The target is a bacteriophage head-tail adaptor from Clostridium, or possibly one domain of it.

Target sequence: MDLNTRIDFIIEKNITDEDGFDISTKEVVYSCWANRKVLSASKEFLSSGTDNYKEVVSFGVRYCPFTSELDSLSYKIKHKGKTYNIIQVDDTSKDFIYFKGENVNGQ

Starting binder sequence: NLTKKEKLKILKEKRETLNDIDDELYEMKKKEESKEKKEEIEKQIEEVEELLSELFYELVKVIFEN

Here is the predicted structure of the unmutated complex.
Amino acid sequence: MDLNTRIDFIIEKNITDEDGFDISTKEVVYSCWANRKVLSASKEFLSSGTDNYKEVVSFGVRYCPFTSELDSLSYKIKHKGKTYNIIQVDDTSKDFIYFKGENVNGQ
Amino acid sequence: NLTKKEKLKILKEKRETLNDIDDELYEMKKKEESKEKKEEIEKQIEEVEELLSELFYELVKVIFEN
């Protein structure tokens, strides 16, 4: 498996700005090399008449012992400006961990 | 004695240094043609990434300390 692209694991925090408004910020907690494989890409039609684009990607990374922490902290994966929700973790291999990420509308 | 902000700064600087080393090792592996030398570089990558994993635990612990 070729680890040829960089990804970031992030957490999102809500903070209050100087004017008292809540804003969210992103904090990178880990960065690594990964293999990226698109599993599916589909377009959904919403009842409002707008389109919704969904991309599901597998990110394969070198095995590391921190995966149990990812479940409890609601991490997301950022890759080239896109944020992926982690919907599945496959840690059954000793060599690699696979994160299934979902991105909606390229955001 | 160190504040949370100072601990985070130290850990993040160390992480950036190790990430730079990791990136250099990946470039060296990509350019290397010898299977034996690629395997040696791979072991160095594994060692650096284990240190990065240890930093992750330290960072998370500090982020969520009182």
């Amino acid at each position: 498996m070729d680890l040829n692209t960089r990804i970031d694991f992030i957490i999102e925090k809500n903070i209050t700005d100087e004017d008292g408004f809540d804003i969210s910020t992103k904090e990178v907690v880990y960065s690594c090399w990964a293999n990226r494989k698109v599993l599916s890409a589909s377009k959904e039609f919403l009842s409002s008449g707008t389109d919704n684009y969904k991309e599901v990607v597998s990110f394969g990374v070198r095995y590391c012992p921190f995966t149990s922490e990812l479940d409890s902290l609601s991490y997301k994966i950022k890759h080239k400006g896109k944020t992926y929700n982690i919907i599945q973790v496959d840690d059954t291999s000793k060599d690699f961990i696979y994160f299934k990420g979902e991105n909606v509308n390229g955001q | 004695n160190l504040t949370k902000k100072e601990k985070l700064k130290i850990l993040k600087e160390k992480r950036e240094t190790l990430n730079d080393i990791d990136d250099e090792l990946y470039e060296m592996k990509k350019k290397e043609e010898s299977k034996e030398k690629k395997e040696e570089i791979e072991k160095q990558i594994e060692e650096v990434e284990e240190l990065l994993s240890e930093l992750f635990y330290e960072l998370v612990k500090v982020i969520f300390e009182n």

All structures and effects of sequence changes described here are computed predictions, not measurements.

The binder's E50, in helix 2, has no steady contact with the target. How is E50→K predicted to affect binding?

Predicted binding is essentially unaltered, so the starting design remains the baseline. The lysine finds no steady partner either, which probably explains why reversing the charge matters so little.

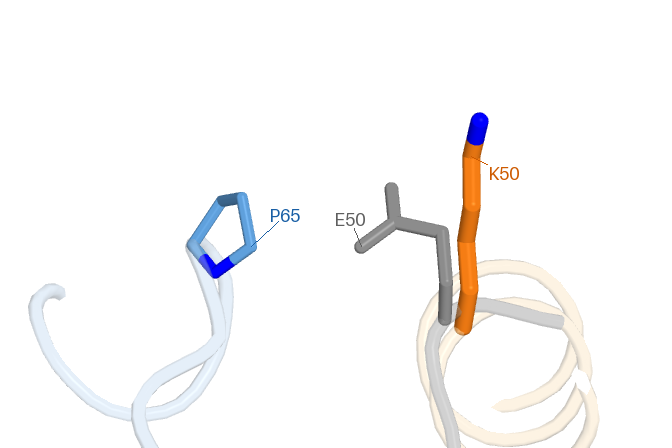
E50→K near target P65, with the old side chain in gray, the new one in orange and target residues in blue. These views use one predicted model apiece and draw its polar contacts as dashes; the text goes by what most predictions agree on, which may be fewer bonds.

In helix 1, D22 forms a salt bridge with target R6. In helix 2, L52 grazes target Y30, and F56 lies against target V29, Y30, F66, E69 and Y75. Does D22→P + L52→F + F56→W tighten or loosen the modelled complex?

It loosens it greatly, and no reliable binding arrangement emerges. Proline may disrupt helix 1, and the larger rings may crowd the interface, but their effects cannot be separated.

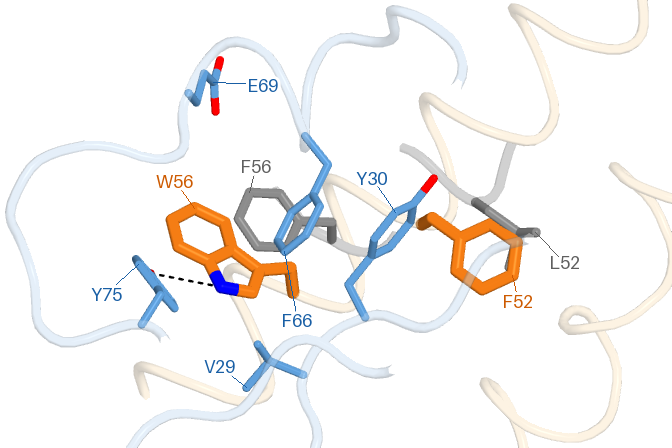
F56→W and L52→F beside target V29, Y30, F66, E69 and Y75.

K12, in helix 1, pairs with target E27, E50 has no partner, and F56 covers the patch around target Y30 and F66. Which way does predicted binding move with K12→E + E50→K + F56→H?

It moves downward. E12 puts like charge beside target E27, H56 retains only target V29 and F66, and the binder's Y57 loses its hydrogen bonds to the target backbone. K50 is still unpaired and was harmless alone, so repulsion or poorer packing is the likelier cause.

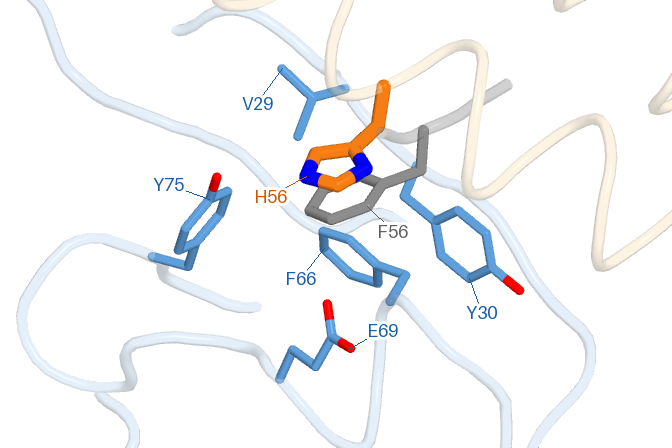
F56→H beside target V29, Y30, F66, E69 and Y75.

What is the predicted effect of K12→A, at the lysine that bridges to target E27?

Modelled binding stays about the same, and the baseline stands. Alanine makes no steady contact, suggesting that this salt bridge is dispensable.

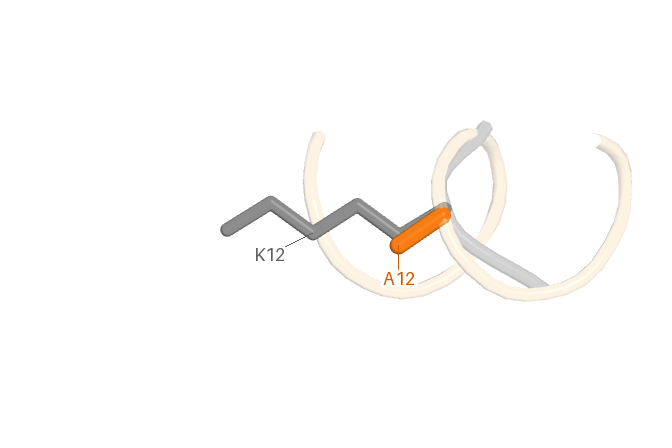
K12→A, with the old binder laid onto the new pose and no target residue close enough to draw.

R15 hydrogen-bonds to the backbone of target V28. Y26, also in helix 1, rests on target L3 and W33 and hydrogen-bonds to target R62, which pairs with E42 of helix 2. In the model, does R15→M + Y26→F + E42→F tighten or loosen the complex?

It loosens it. The binder shifts, with M15 against target Y30, F26 against target R62 and F42 unengaged. Its D22 and D23 lose their salt bridges to target R6, and D23 its hydrogen bond to target W33. This disturbed polar network may explain the decline.

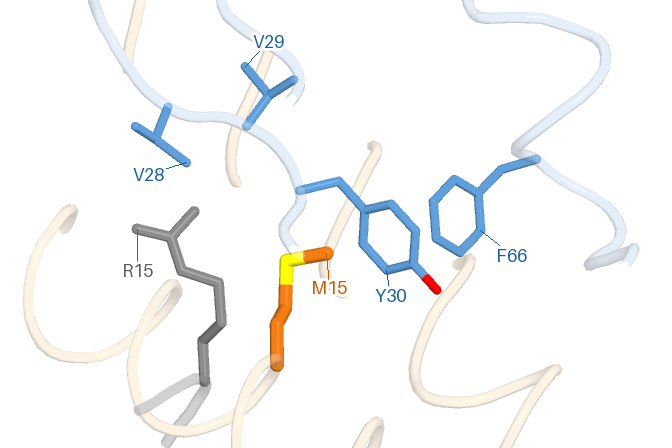
R15→M near target V28, V29, Y30 and F66.

S53, in helix 2, sits against target P65. In which direction, if any, does S53→V move predicted binding?

Upward: it improves, and this variant becomes the baseline. Valine packs against target Y30, and its compact, nonpolar side chain probably suits this hydrophobic patch better than serine's hydroxyl.

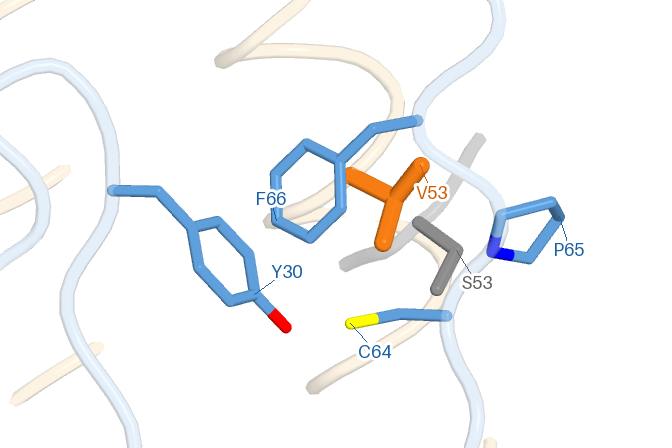
S53→V beside target Y30, C64, P65 and F66.

F64, near the end of helix 2, touches target I11 and L70. What does F64→Y do to predicted binding?

It leaves it much the same, and the substitution is not kept. Tyrosine still lies on target I11, and its hydroxyl apparently adds little.

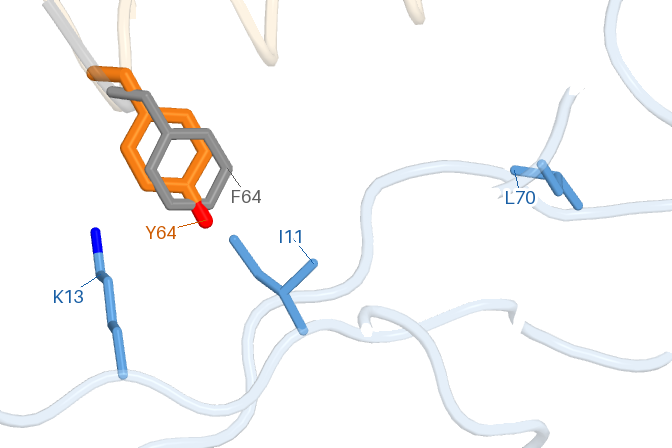
F64→Y beside target I11, K13 and L70.

Y26 contacts target W33 and R62. In helix 2, E49 pairs with target R62 and V60 rests on target V29. Is the modelled complex tighter or looser with Y26→W + E49→N + V60→T?

It is much looser. W26 packs on target L3 and W33, but N49 has no steady partner and T60 only brushes target V29 and Y75. The binder's E42 also loses target R62. Weaker charge pairing and poorer nonpolar packing may both contribute.

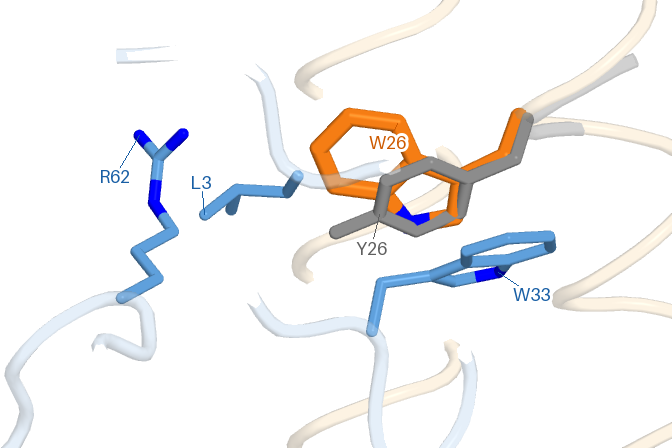
Y26→W beside target L3, W33 and R62.

K12 pairs with target E27, while in helix 2 I45 skims target R62 and V60 meets target V29. Which way does K12→Y + I45→F + V60→R shift predicted binding?

It falls sharply, leaving no trustworthy placement of the binder. A long, charged arginine at a nonpolar contact is a plausible cause, though either new ring could also interfere.

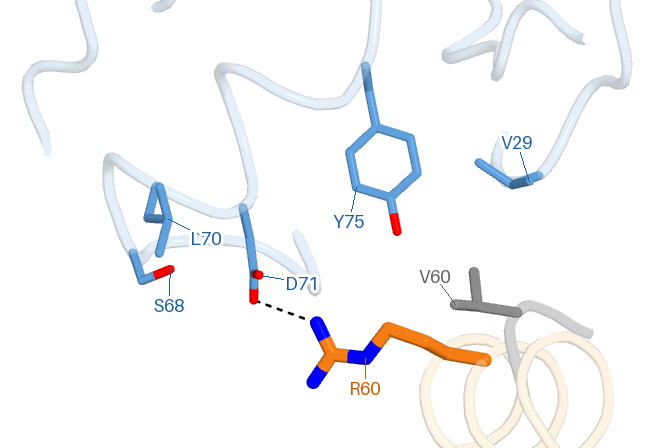
V60→R near target V29, S68, L70, D71 and Y75.

Y26 lies on target W33 and hydrogen-bonds to target R62. How does Y26→I affect predicted binding?

Binding suffers greatly in the model. Isoleucine still touches target W33 but offers neither a flat ring nor a hydroxyl. This single substitution marks the position as important, probably because tyrosine fits between the target's tryptophan and arginine particularly well.

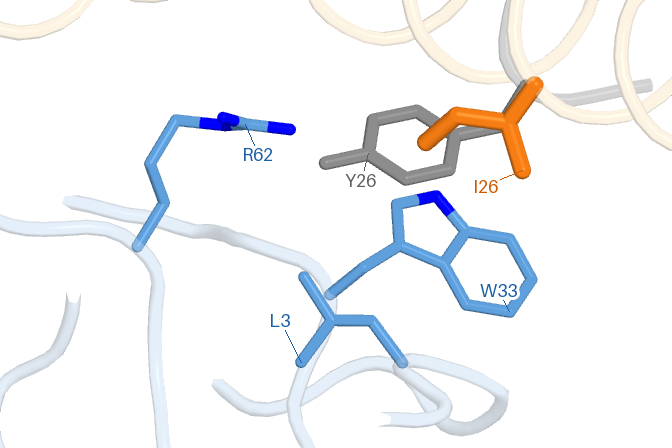
Y26→I beside target L3, W33 and R62.

N19, in helix 1, has a backbone hydrogen bond with target R6, E49 pairs with target R62, and F64 touches target I11 and L70. Does N19→D + E49→Q + F64→I tighten or loosen the computed complex?

It loosens it. D19 gains a salt bridge to target R6, but Q49 and I64 only graze target R62 and K13, respectively, and the binder's V53 leaves target Y30. The losses seem to outweigh the new charge pair.

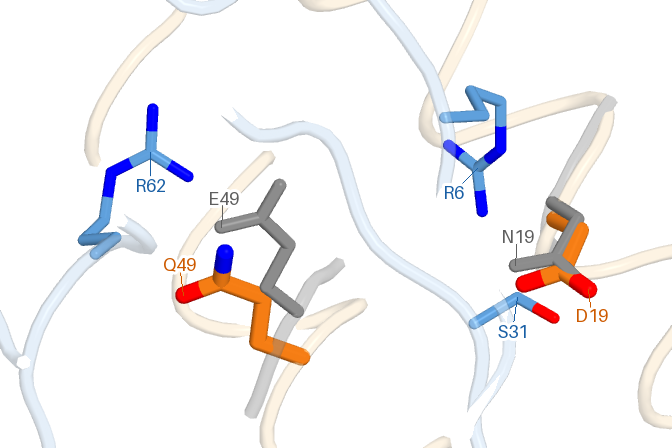
N19→D and E49→Q near target R6, S31 and R62.

E42 forms a salt bridge with target R62. Does predicted binding rise or fall with E42→G?

It does neither to any real extent, and the baseline is retained. Glycine makes no contact, and the binder's Y26 loses its hydrogen bond to target R62. The binder's E46 and E49 now pack against that arginine and may compensate.

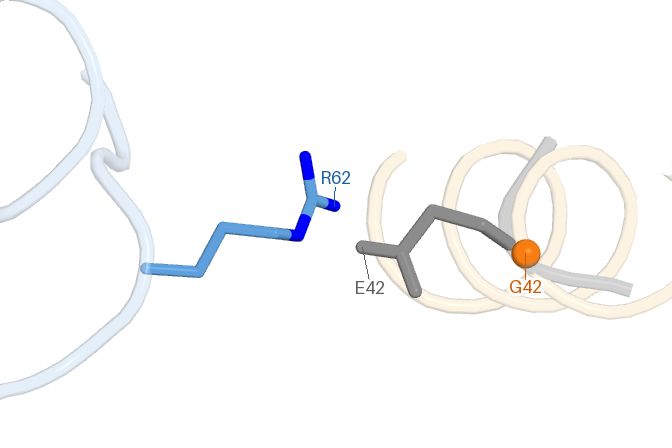
E42→G near target R62.

E49 pairs with target R62 and L52 brushes target Y30. Y57, in helix 2, hydrogen-bonds to the backbone of target P65 and rests on target F66 and T67. What is the predicted effect of E49→I + L52→F + Y57→K?

It is strongly unfavourable. I49 packs on target R62 and C64 without a salt bridge, and K57 barely reaches target E69. F52 settles on target Y30, while the binder's V53 and F56 lose it. Each of these changes could contribute.

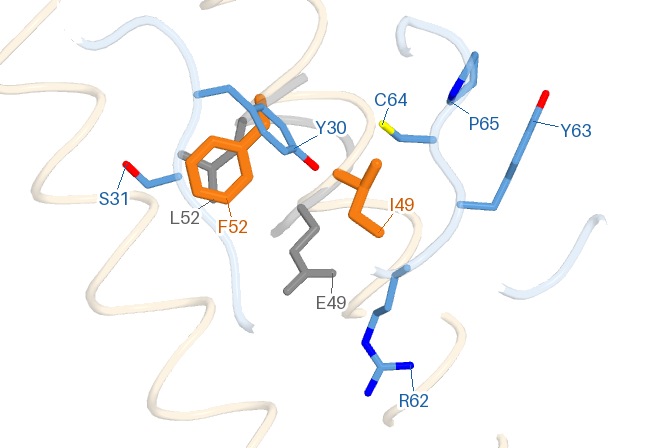
E49→I and L52→F beside target Y30, R62, C64 and P65.

L8, in helix 1, has no steady contact, R15 packs and hydrogen-bonds at target V28, and F56 covers target V29, Y30, F66 and Y75. In the model, does L8→Y + R15→A + F56→A tighten or loosen the complex?

It tightens it, and all three substitutions enter the baseline. Y8 hydrogen-bonds to target E27, A15 makes no steady contact, and A56 still touches target Y30 and F66. The binder's K12 trades target E27 for the backbone of target V28. Smaller side chains may let the helices seat better, but no one substitution can be credited.

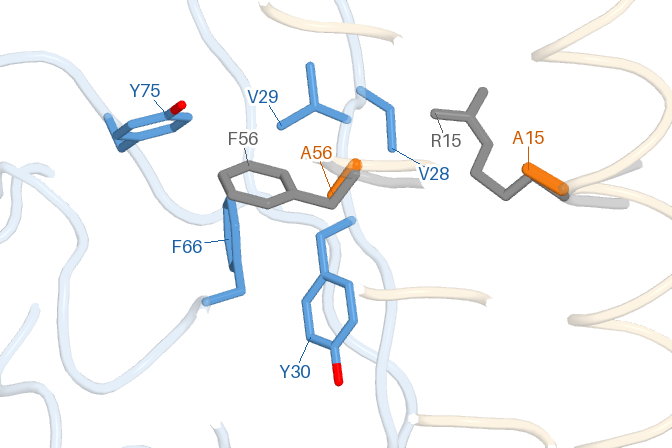
F56→A and R15→A near target V28, V29, Y30, F66 and Y75.

E42 and E49 both pair with target R62, and V53 now nestles against target Y30, C64 and F66. Which way does predicted binding go with E42→D + E49→Q + V53→F?

It deteriorates. D42 keeps its salt bridge, whereas Q49 only packs on the arginine. F53 touches target C64, P65 and F66 but not Y30, and the binder's Y57 loses target F66 and E69. The missing charge or the extra bulk could be responsible.

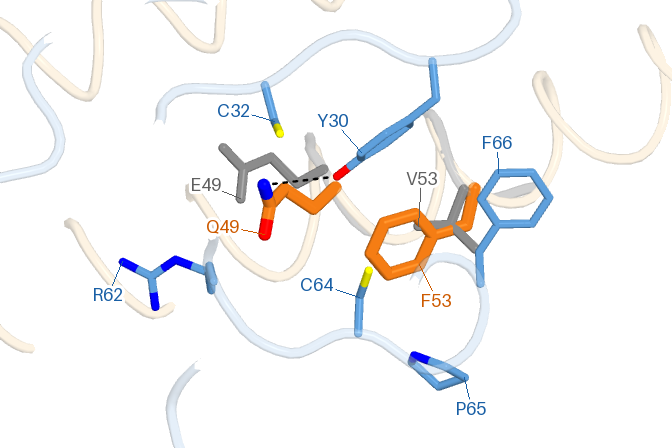
V53→F and E49→Q beside target Y30, R62, C64, P65 and F66.

E47, in helix 2, has no steady target partner. How is E47→K expected to affect binding?

Predicted binding hardly changes, and the baseline stays. Lysine is equally unengaged, so charge here seems unimportant.

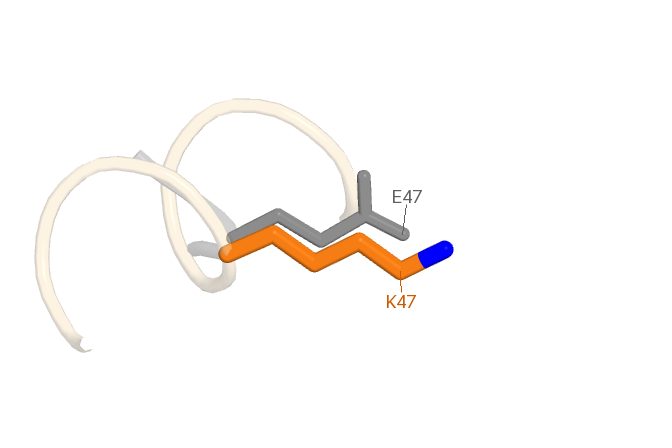
E47→K, with no target residue close enough to draw.

In this baseline, F64 packs on target I11. Does F64→Y tighten or loosen the modelled complex?

Neither, so phenylalanine stays. Tyrosine keeps the same contact, suggesting that either ring serves.

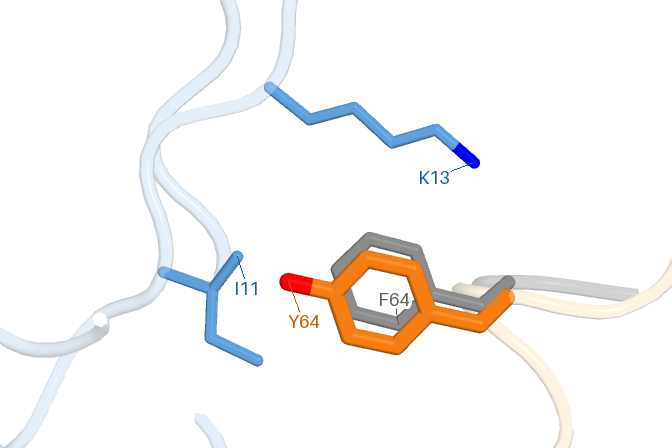
F64→Y beside target I11 and K13.

D22 pairs with target R6. In helix 2, K43 has no steady contact and E46 pairs with target R62. In which direction does D22→Q + K43→R + E46→D move predicted binding?

It improves, and the variant becomes the baseline. Q22 hydrogen-bonds to target R6, R43 stays unengaged, and D46 keeps the salt bridge. The binder's N19 gains packing on target R6 and its E49 on target C64, while Y26 loses its hydrogen bond to target R62. A closer fit around the arginines is possible, but the contacts do not clearly explain the gain.

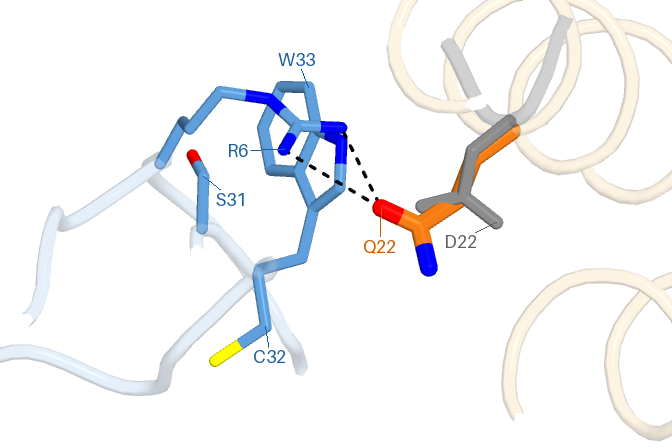
D22→Q near target R6, S31, C32 and W33.

I63, in helix 2, packs on target E27 and has a backbone hydrogen bond with target K13. What does I63→L do to predicted binding?

It is practically unaltered, and the baseline stands. Leucine keeps the packing without the hydrogen bond, which therefore seems to matter little.

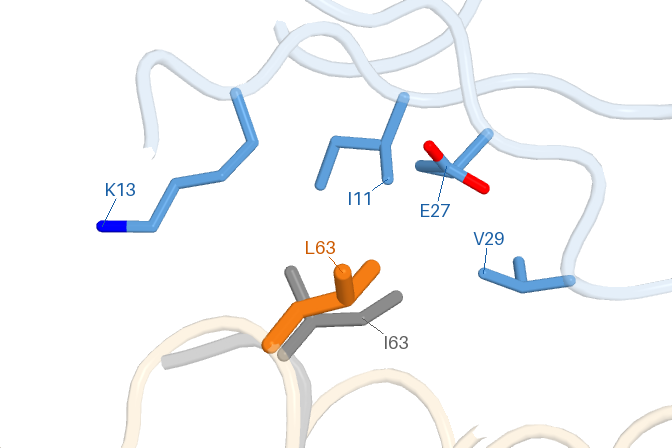
I63→L beside target I11, K13, E27 and V29.

The best design overall carries L8→Y + R15→A + D22→Q + K43→R + E46→D + S53→V + F56→A. It is predicted to bind far better than the start, with a confidently modelled interface.

Final binder sequence: NLTKKEKYKILKEKAETLNDIQDELYEMKKKEESKEKKEEIERQIDEVEELLVELAYELVKVIFEN

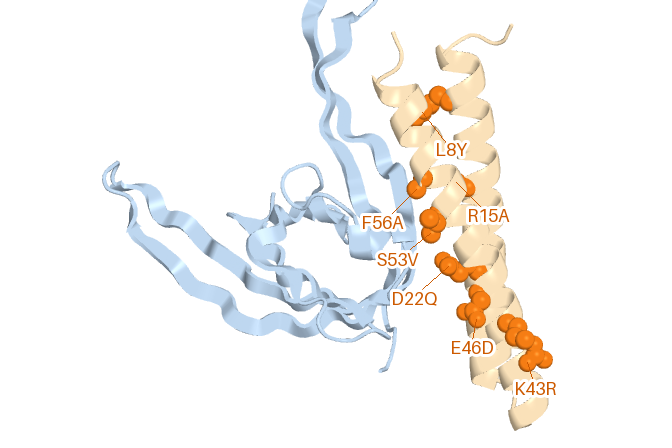
The final complex, with the target in pale blue, the binder in pale orange and side chains that differ from the start as orange spheres.

The predictions favour compact nonpolar side chains against target Y30, C64, P65 and F66. Valine at binder position 53 is the only gain traced to a single substitution, and alanine suffices at 56, with Y57 alongside. Binder L59 and V60 cover target V29, and phenylalanine or tyrosine at 64 covers target I11.

Against target L3 and W33, the predictions favour tyrosine at binder position 26, apparently more for its shape than its hydrogen bond. Target R6 is met by the binder's polar N19 and Q22 and acidic D23, and target R62 by acids at 42, 46 and 49. The acid at 42 is dispensable, whereas every variant replacing E49 fares worse, though always with other substitutions present. Binder positions 47 and 50 tolerate either charge.

The clearest substitution to avoid is isoleucine at binder position 26. On weaker evidence from combined substitutions, the predictions also disfavour proline in helix 1, an acid facing target E27, added bulk at binder positions 52, 53 and 56, loss of Y57, and polar or charged side chains at 60.